# Tracing Edits in a Minibinder for a Knr4/Smi1-like Protein

The target was a Knr4/Smi1-like domain-containing protein from Gammaproteobacteria.

Target sequence: MNKLIEKLKNTDALIRPVTEETINQAEKALNISFSNEYKSYLSTCGVISLESTEIYGLGVKNTSYLSLYKILPEMRDEANFPASSVPISDIGDGHFYLYDNHAKTILIWASPNGGVVKEIKSNLEEFLISLLFG

Starting binder sequence: PTPERRAQIRKLAQAQIEEYRRAGITSPKEIARRVREWAAAQGYSPAEVEVVEFVIDYFLGIN

Backbone model:
Amino acid sequence: MNKLIEKLKNTDALIRPVTEETINQAEKALNISFSNEYKSYLSTCGVISLESTEIYGLGVKNTSYLSLYKILPEMRDEANFPASSVPISDIGDGHFYLYDNHAKTILIWASPNGGVVKEIKSNLEEFLISLLFG
Amino acid sequence: PTPERRAQIRKLAQAQIEEYRRAGITSPKEIARRVREWAAAQGYSPAEVEVVEFVIDYFLGIN
Repeated sequence: MNKLIEKLKNTDALIRPVTEETINQAEKALNISFSNEYKSYLSTCGVISLESTEIYGLGVKNTSYLSLYKILPEMRDEANFPASSVPISDIGDGHFYLYDNHAKTILIWASPNGGVVKEIKSNLEEFLISLLFG
Repeated sequence: PTPERRAQIRKLAQAQIEEYRRAGITSPKEIARRVREWAAAQGYSPAEVEVVEFVIDYFLGIN
């Protein structure tokens, strides 16, 4: 996440980096295995709020609208939600960007009942830079 | 609320915190109470109140 952090330094972005222990606890509590890239995002950023762009994560209160502890269970209640995926950002119109920890790719999820409608071949850092700084 | 609406609410809530600090209020708990009163006066929906609570948590650390 070095490029992402360098770009964020010059902004008023809100971030809340978390420890490895916090990440391991979240993996257990949410029954998911995070990729090394997603763990790096959590440990360097936690969440990101910059202008109208908001990236889900950890480091905030578990009931916060940006917390994986809130949004991930809500999304899993929908049929066919990918077991290895976490939400990245709310696109609008019921669509979300997901990061799949197993495939290590970006997905577009269409709630309700649309499922995964697209895969974007991008690594996590490049994708986050594109969302935040486009 | 839209992402743009949430960004607007975050900016306004942060401005409230800054105003109370400039007025000499140093207690995070008291600032949070005033921000919550301000939010109630705005008539925010529950989803919009969640955005205000994020700002309180981020800047004051009392959630």

All structures and effects on binding described here were computed, and none has been tested by experiment.

## 1. R to W at position 6

When the binder underwent R to W at position 6, its complex with the target was predicted to form far less readily. In the starting design, R6 on helix 1 lay against target E54 and Y65 and formed salt bridges with target E54 and D90.

The mutant could not be placed reliably on the target, so its contacts were unknown. A bulky, neutral indole was probably a poor substitute for a flexible, positive side chain beside these carboxylates. The starting design remained the current lead.

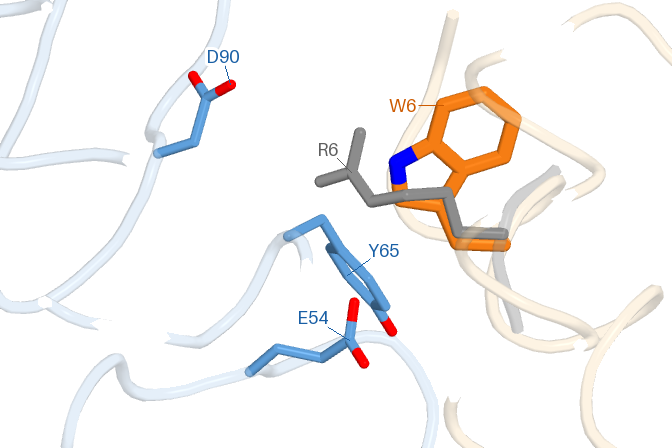
R to W at position 6, with the old side chain in gray, the new one in orange, and target E54, Y65 and D90 in blue. Dashes in these pictures mark polar contacts in a single prediction; the discussion ignores those that don't recur across predictions.

## 2. E to Y at position 50

Carrying E to Y at position 50, the binder was predicted to bind worse than the current lead. E50, on helix 3, had formed a salt bridge with target K70, whereas tyrosine only rested against that lysine. The likely problem was that the ring gave up a polar interaction without supplying another in its place. The edit was discarded.

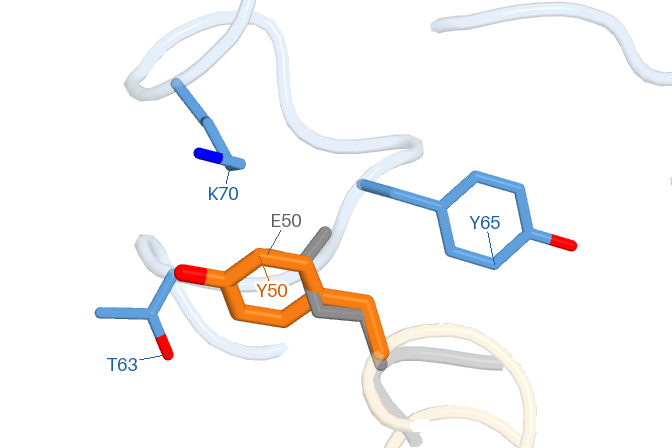
E to Y at position 50, shown with target T63, Y65 and K70.

## 3. P to M at position 1 and A to E at position 47

According to the prediction, P to M at position 1 together with A to E at position 47 made the binder worse at holding the target. Neither position, in the N-terminal loop and helix 3 respectively, touched the target consistently before or after.

Elsewhere, binder R6 lost its packing against target E54 and its salt bridge with target D90, and binder R10 lost a hydrogen bond to target Y65. This suggested an indirect disturbance of helix 1 that could not be assigned to either edit alone. Both were dropped.

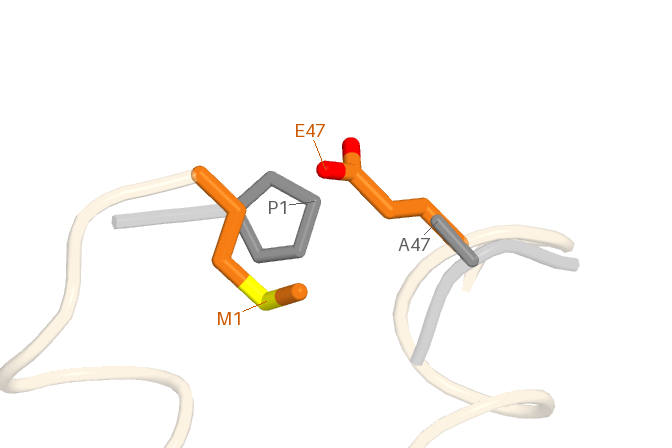
P to M at position 1 and A to E at position 47, with no target residue near enough to draw.

## 4. W to Y at position 38 and Q to E at position 42

For W to Y at position 38 with Q to E at position 42, predicted binding was about unchanged relative to the current lead. Both positions lay on helix 2, and neither the old nor the new side chains made lasting contact with the target, which may explain why a smaller ring and an added charge were tolerated. Binder R6 lost its salt bridge with target D90, here without evident cost. The edits were not kept.

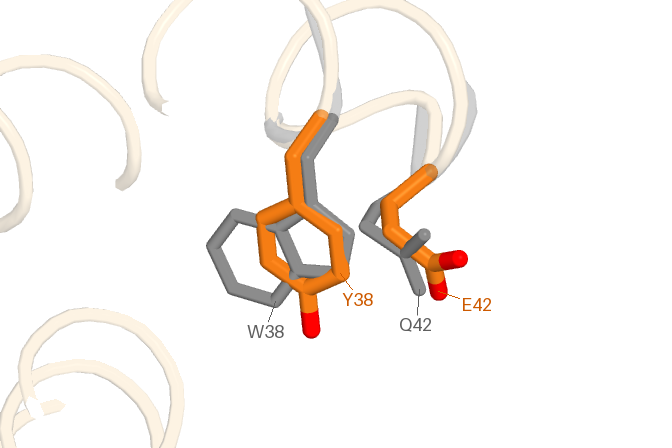
W to Y at position 38 and Q to E at position 42, too far from the target for any of its residues to appear.

## 5. R to Y at position 6 and D to H at position 57

With R to Y at position 6 and D to H at position 57, predicted binding went down sharply. The edits removed the arginine that paired with target E54 and D90, along with a helix 3 aspartate that leaned on target K61 and hydrogen-bonded to its backbone.

No dependable bound arrangement emerged, and the mutant was set aside. The earlier tryptophan result suggested that an aromatic ring at position 6 could account for the decline, but the share due to H57 was unknown.

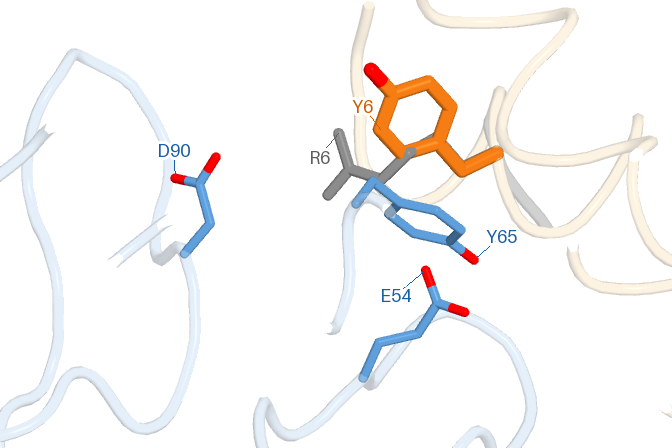
R to Y at position 6, shown with target E54, Y65 and D90.

## 6. R to N at position 6

After R to N at position 6, the complex was expected to form less readily than with the current lead. Asparagine still touched target E54 and hydrogen-bonded to it, but the salt bridges and the contact with target Y65 were gone. The penalty was milder than with tryptophan, plausibly because a small amide could still partner a carboxylate, although it lacked the reach and charge of arginine. R6 was retained.

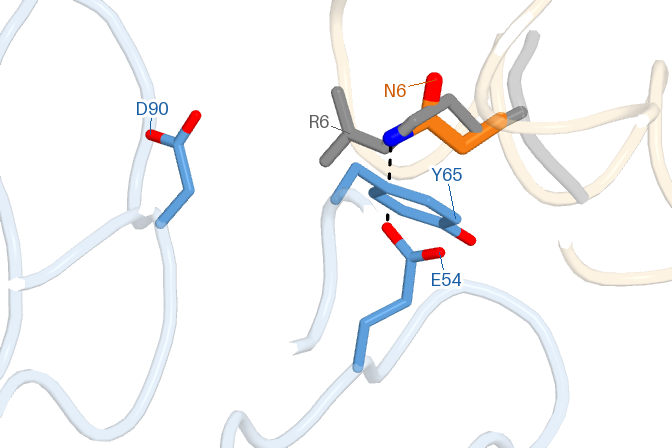
R to N at position 6, beside target E54, Y65 and D90.

## 7. A to V at position 7

Carrying A to V at position 7, the binder was predicted to bind far worse than the current lead. The methyl group of A7, on helix 1, had rested against target S52. The mutant's placement was too uncertain to show what valine did there. Its branched side chain may have crowded a closely fitting spot, and valine also favors helices less than alanine does. The edit was rejected.

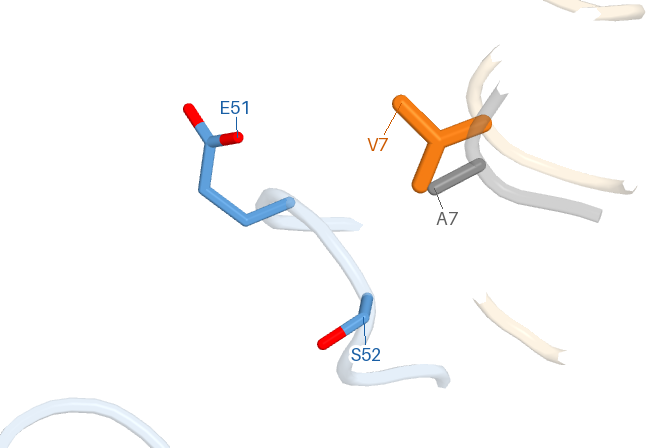
A to V at position 7, shown with target E51 and S52.

## 8. F to Y at position 54

According to the prediction, F to Y at position 54 made the binder better at holding the target. F54, on helix 3, had nestled among target L14, S49, V60, Y65 and L66. Tyrosine preserved these contacts and added a hydrogen bond to target S49. It apparently suited a mostly hydrophobic patch that also offered a serine hydroxyl.

Binder R10 now packed against target S49 but lost its hydrogen bonds to target S49 and Y65, and binder D57 lost its bond to the backbone of target K61. Despite these losses, the mutant became the current lead.

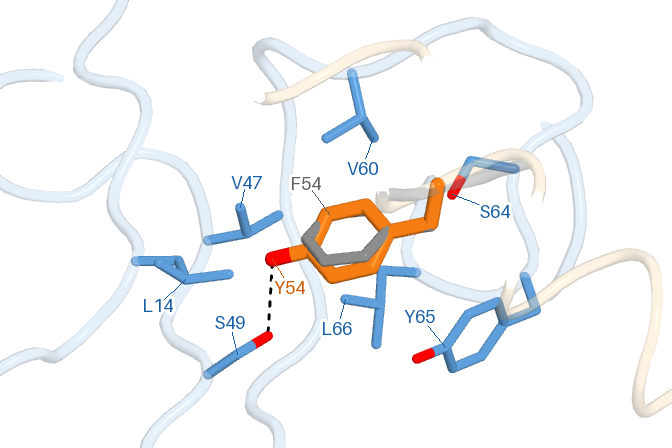
F to Y at position 54, among target residues including L14, S49, V60, Y65 and L66.

## 9. E to V at position 50 and Y to K at position 58

For E to V at position 50 with Y to K at position 58, computed binding was greatly weakened relative to the current lead. On helix 3, E50 had paired with target K70, while Y58 had lain against target L14 and R16, its backbone hydrogen-bonding to the latter.

The mutant gave no trustworthy model of the complex. Valine offered no polar group, and lysine replaced an aromatic surface with a positive charge near target R16. Either edit could have contributed, and neither was kept.

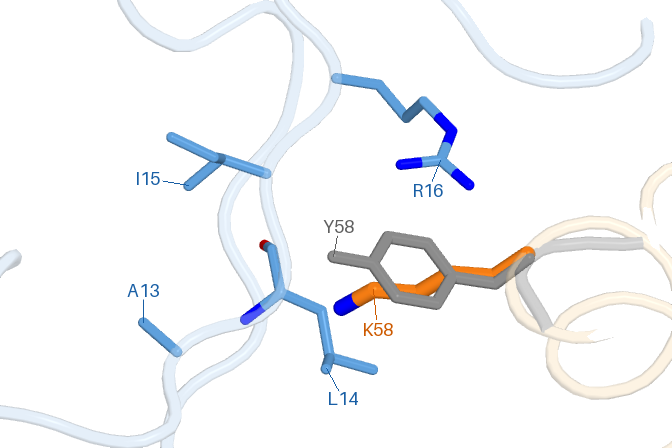
Y to K at position 58, overlaid on the earlier design's pose with target A13, L14, I15 and R16.

## 10. P to K at position 3 and E to G at position 19

With P to K at position 3 and E to G at position 19, both on helix 1, predicted binding went up. In the current lead, P3 had touched target S52 and G92. Lysine stayed against S52 and gained a hydrogen bond to the backbone of target I91. Nearby, packing against target S52 shifted from binder E4 to binder A7.

Position 19 had no consistent contact in either form. The long, polar lysine was therefore the more obvious explanation, but neither edit was tested alone. Both were carried forward in the new current lead.

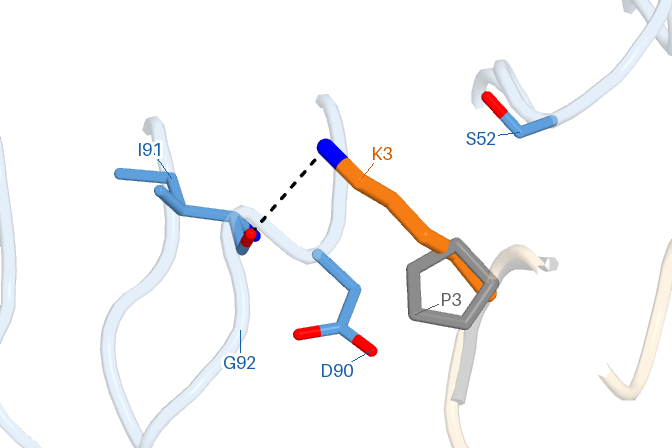
P to K at position 3, shown with target S52, D90, I91 and G92.

## 11. E to N at position 50

When the binder underwent E to N at position 50, its complex was predicted to form more readily. The salt bridge with target K70 disappeared. Instead, asparagine hydrogen-bonded to the backbone of target T63 and Y65 and fitted against target S64 and Y65.

A short amide can both donate and accept hydrogen bonds, which probably matched this target loop better than a charge pairing with a flexible lysine. Unlike the tyrosine tried earlier, it replaced the lost polar interaction with new ones. This mutant became the current lead.

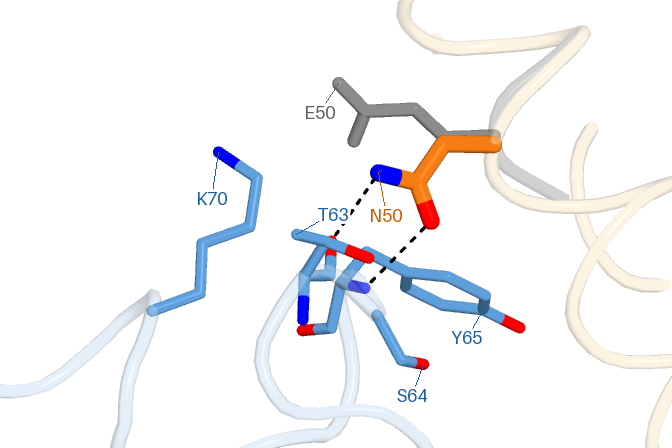
E to N at position 50, shown with target T63, S64, Y65 and K70.

## 12. K to Q at position 3

Carrying K to Q at position 3, the binder was expected to bind worse than the current lead. Glutamine touched target S52 and hydrogen-bonded to the backbone of target D90 instead of I91, while binder K11 gained a salt bridge with target E51. These contacts did not readily explain the decline. The positive charge of lysine may have helped near the acidic target D90. K3 stayed.

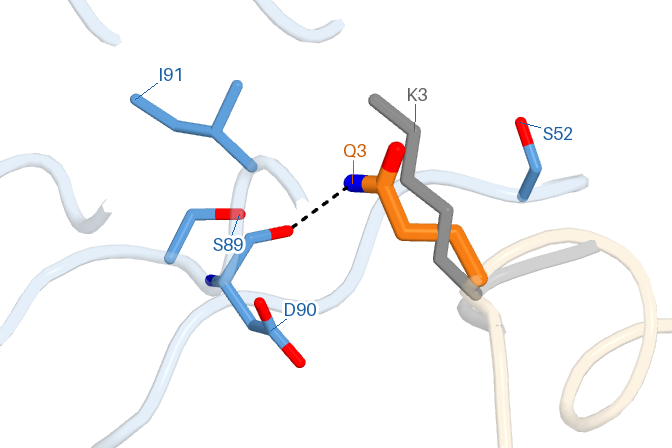
K to Q at position 3, shown with target S52, S89, D90 and I91.

## 13. N to Y at position 63

According to the prediction, N to Y at position 63 left the binder about as good at holding the target as before. N63, in the C-terminal loop, had hydrogen-bonded through its backbone to target K61, which tyrosine merely grazed. Chain ends are often mobile, so this contact may have contributed little. The edit was not adopted.

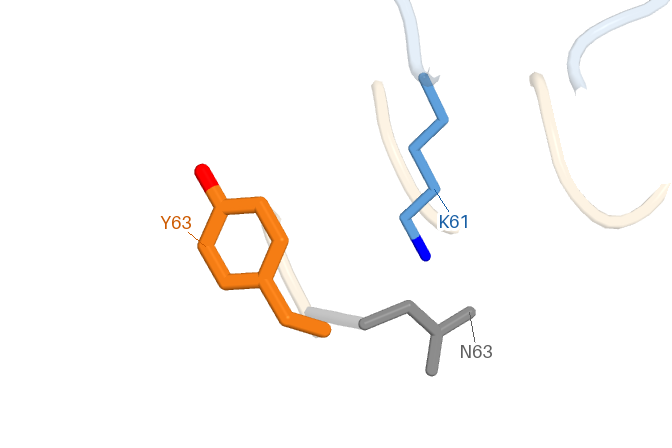
N to Y at position 63, shown with target K61.

## 14. R to K at position 6 and R to H at position 10

For R to K at position 6 with R to H at position 10, predicted binding was much weaker than that of the current lead. Both helix 1 arginines had formed salt bridges with target E54. R6 had also paired with target D90, and R10 had touched target S49 and hydrogen-bonded to the backbone of target E51.

The mutant's binding mode could not be established. Lysine kept the charge but lacked the broad hydrogen-bonding guanidinium group, and histidine was shorter and mostly neutral. Either difference might have disrupted the network, and both edits were dropped.

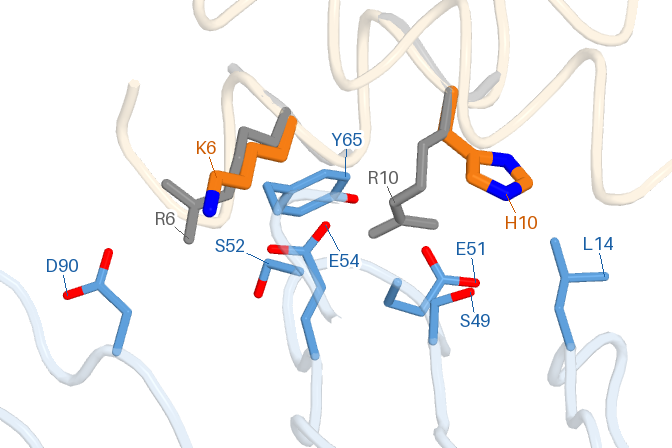
R to K at position 6 and R to H at position 10, overlaid on the earlier design's pose near target S49, E51, E54, Y65 and D90.

## 15. E to N at position 4

With E to N at position 4, predicted binding stayed about where it was. This helix 1 residue only brushed target S52, whether glutamate or asparagine, so its charge and length seemed to matter little. The current lead kept E4.

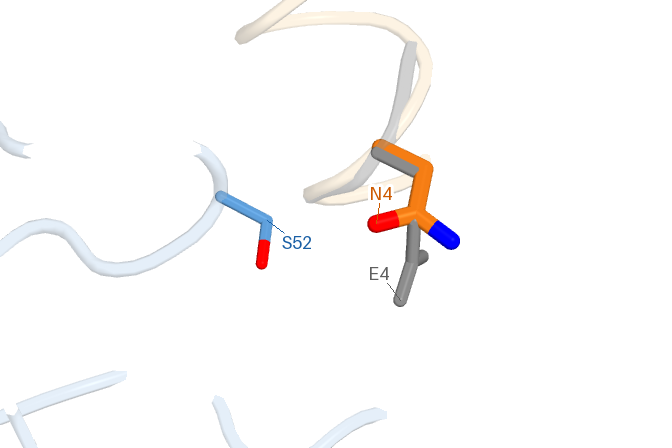
E to N at position 4, shown with target S52.

## 16. R to Q at position 6 and A to Q at position 7

After R to Q at position 6 and A to Q at position 7, the complex was predicted to form far less readily. Q6 touched target Y65 and hydrogen-bonded to target E54 but could form no salt bridges. Q7 lay against target E51 and S52, hydrogen-bonding to the former and to the backbone of the latter. Binder R10 lost its contact with target S49.

The new hydrogen bonds apparently could not offset the missing charge at position 6, the added bulk at position 7, or both. Neither edit was kept.

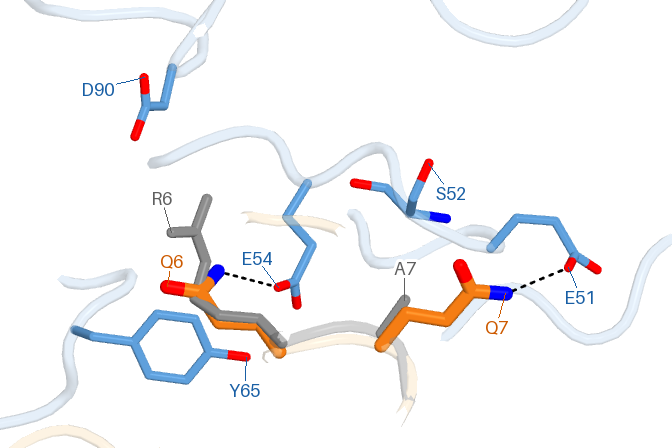
R to Q at position 6 and A to Q at position 7, shown with target E51, S52, E54, Y65 and D90.

## 17. R to K at position 10

Carrying R to K at position 10, the binder was predicted to bind worse than the current lead. Lysine preserved the salt bridge with target E54 but lost the packing against target S49 and E54 and the bond to the backbone of target E51. It hydrogen-bonded to target S49, while binder Y54 lost its own bond to that serine. Charge alone thus seemed insufficient here, and lysine may have competed with the tyrosine. R10 was retained.

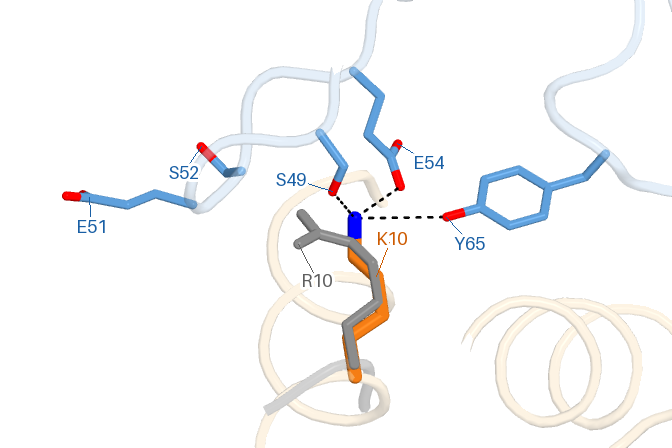
R to K at position 10, shown with target S49, E51, S52, E54 and Y65.

## The final design and what the predictions favored

The best design was mutant 11, with far better predicted binding than the starting binder. It combined P to K at position 3, E to G at position 19, E to N at position 50 and F to Y at position 54.

Final binder sequence: PTKERRAQIRKLAQAQIEGYRRAGITSPKEIARRVREWAAAQGYSPAEVNVVEYVIDYFLGIN

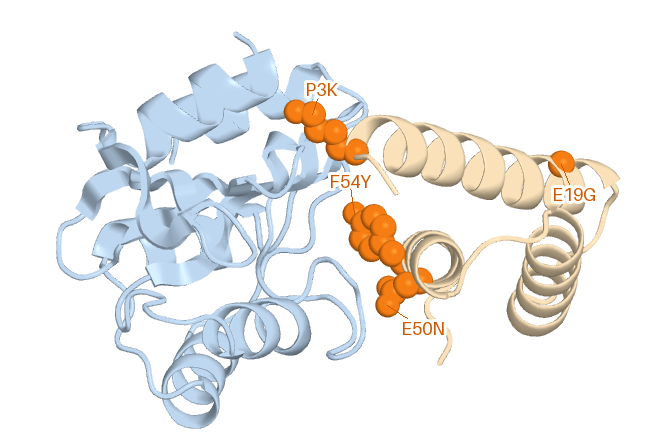
The final complex, with the target in pale blue, the binder in pale orange and the side chains that differ from the start as orange spheres.

Helices 1 and 3 carried the modeled interface. On helix 1, the predictions favored arginines at positions 6 and 10 facing the acidic region around target E54 and D90, and a small alanine at position 7 against target S52. At position 3, lysine reaching the backbone of target I91 was preferred to glutamine.

On helix 3, they favored a short amide at position 50 for the backbone of target T63 and Y65, and tyrosine at position 54 to cover the hydrophobic patch while bonding to target S49. Binder V51, D57, Y58 and F59 supplied further packing, though none was tested alone.

The predictions argued against aromatic or neutral replacements for binder R6, larger side chains at position 7, tyrosine at position 50, and treating lysine as equivalent to arginine at position 10. The edits tried at binder positions 4, 38, 42 and 63 offered no clear gain.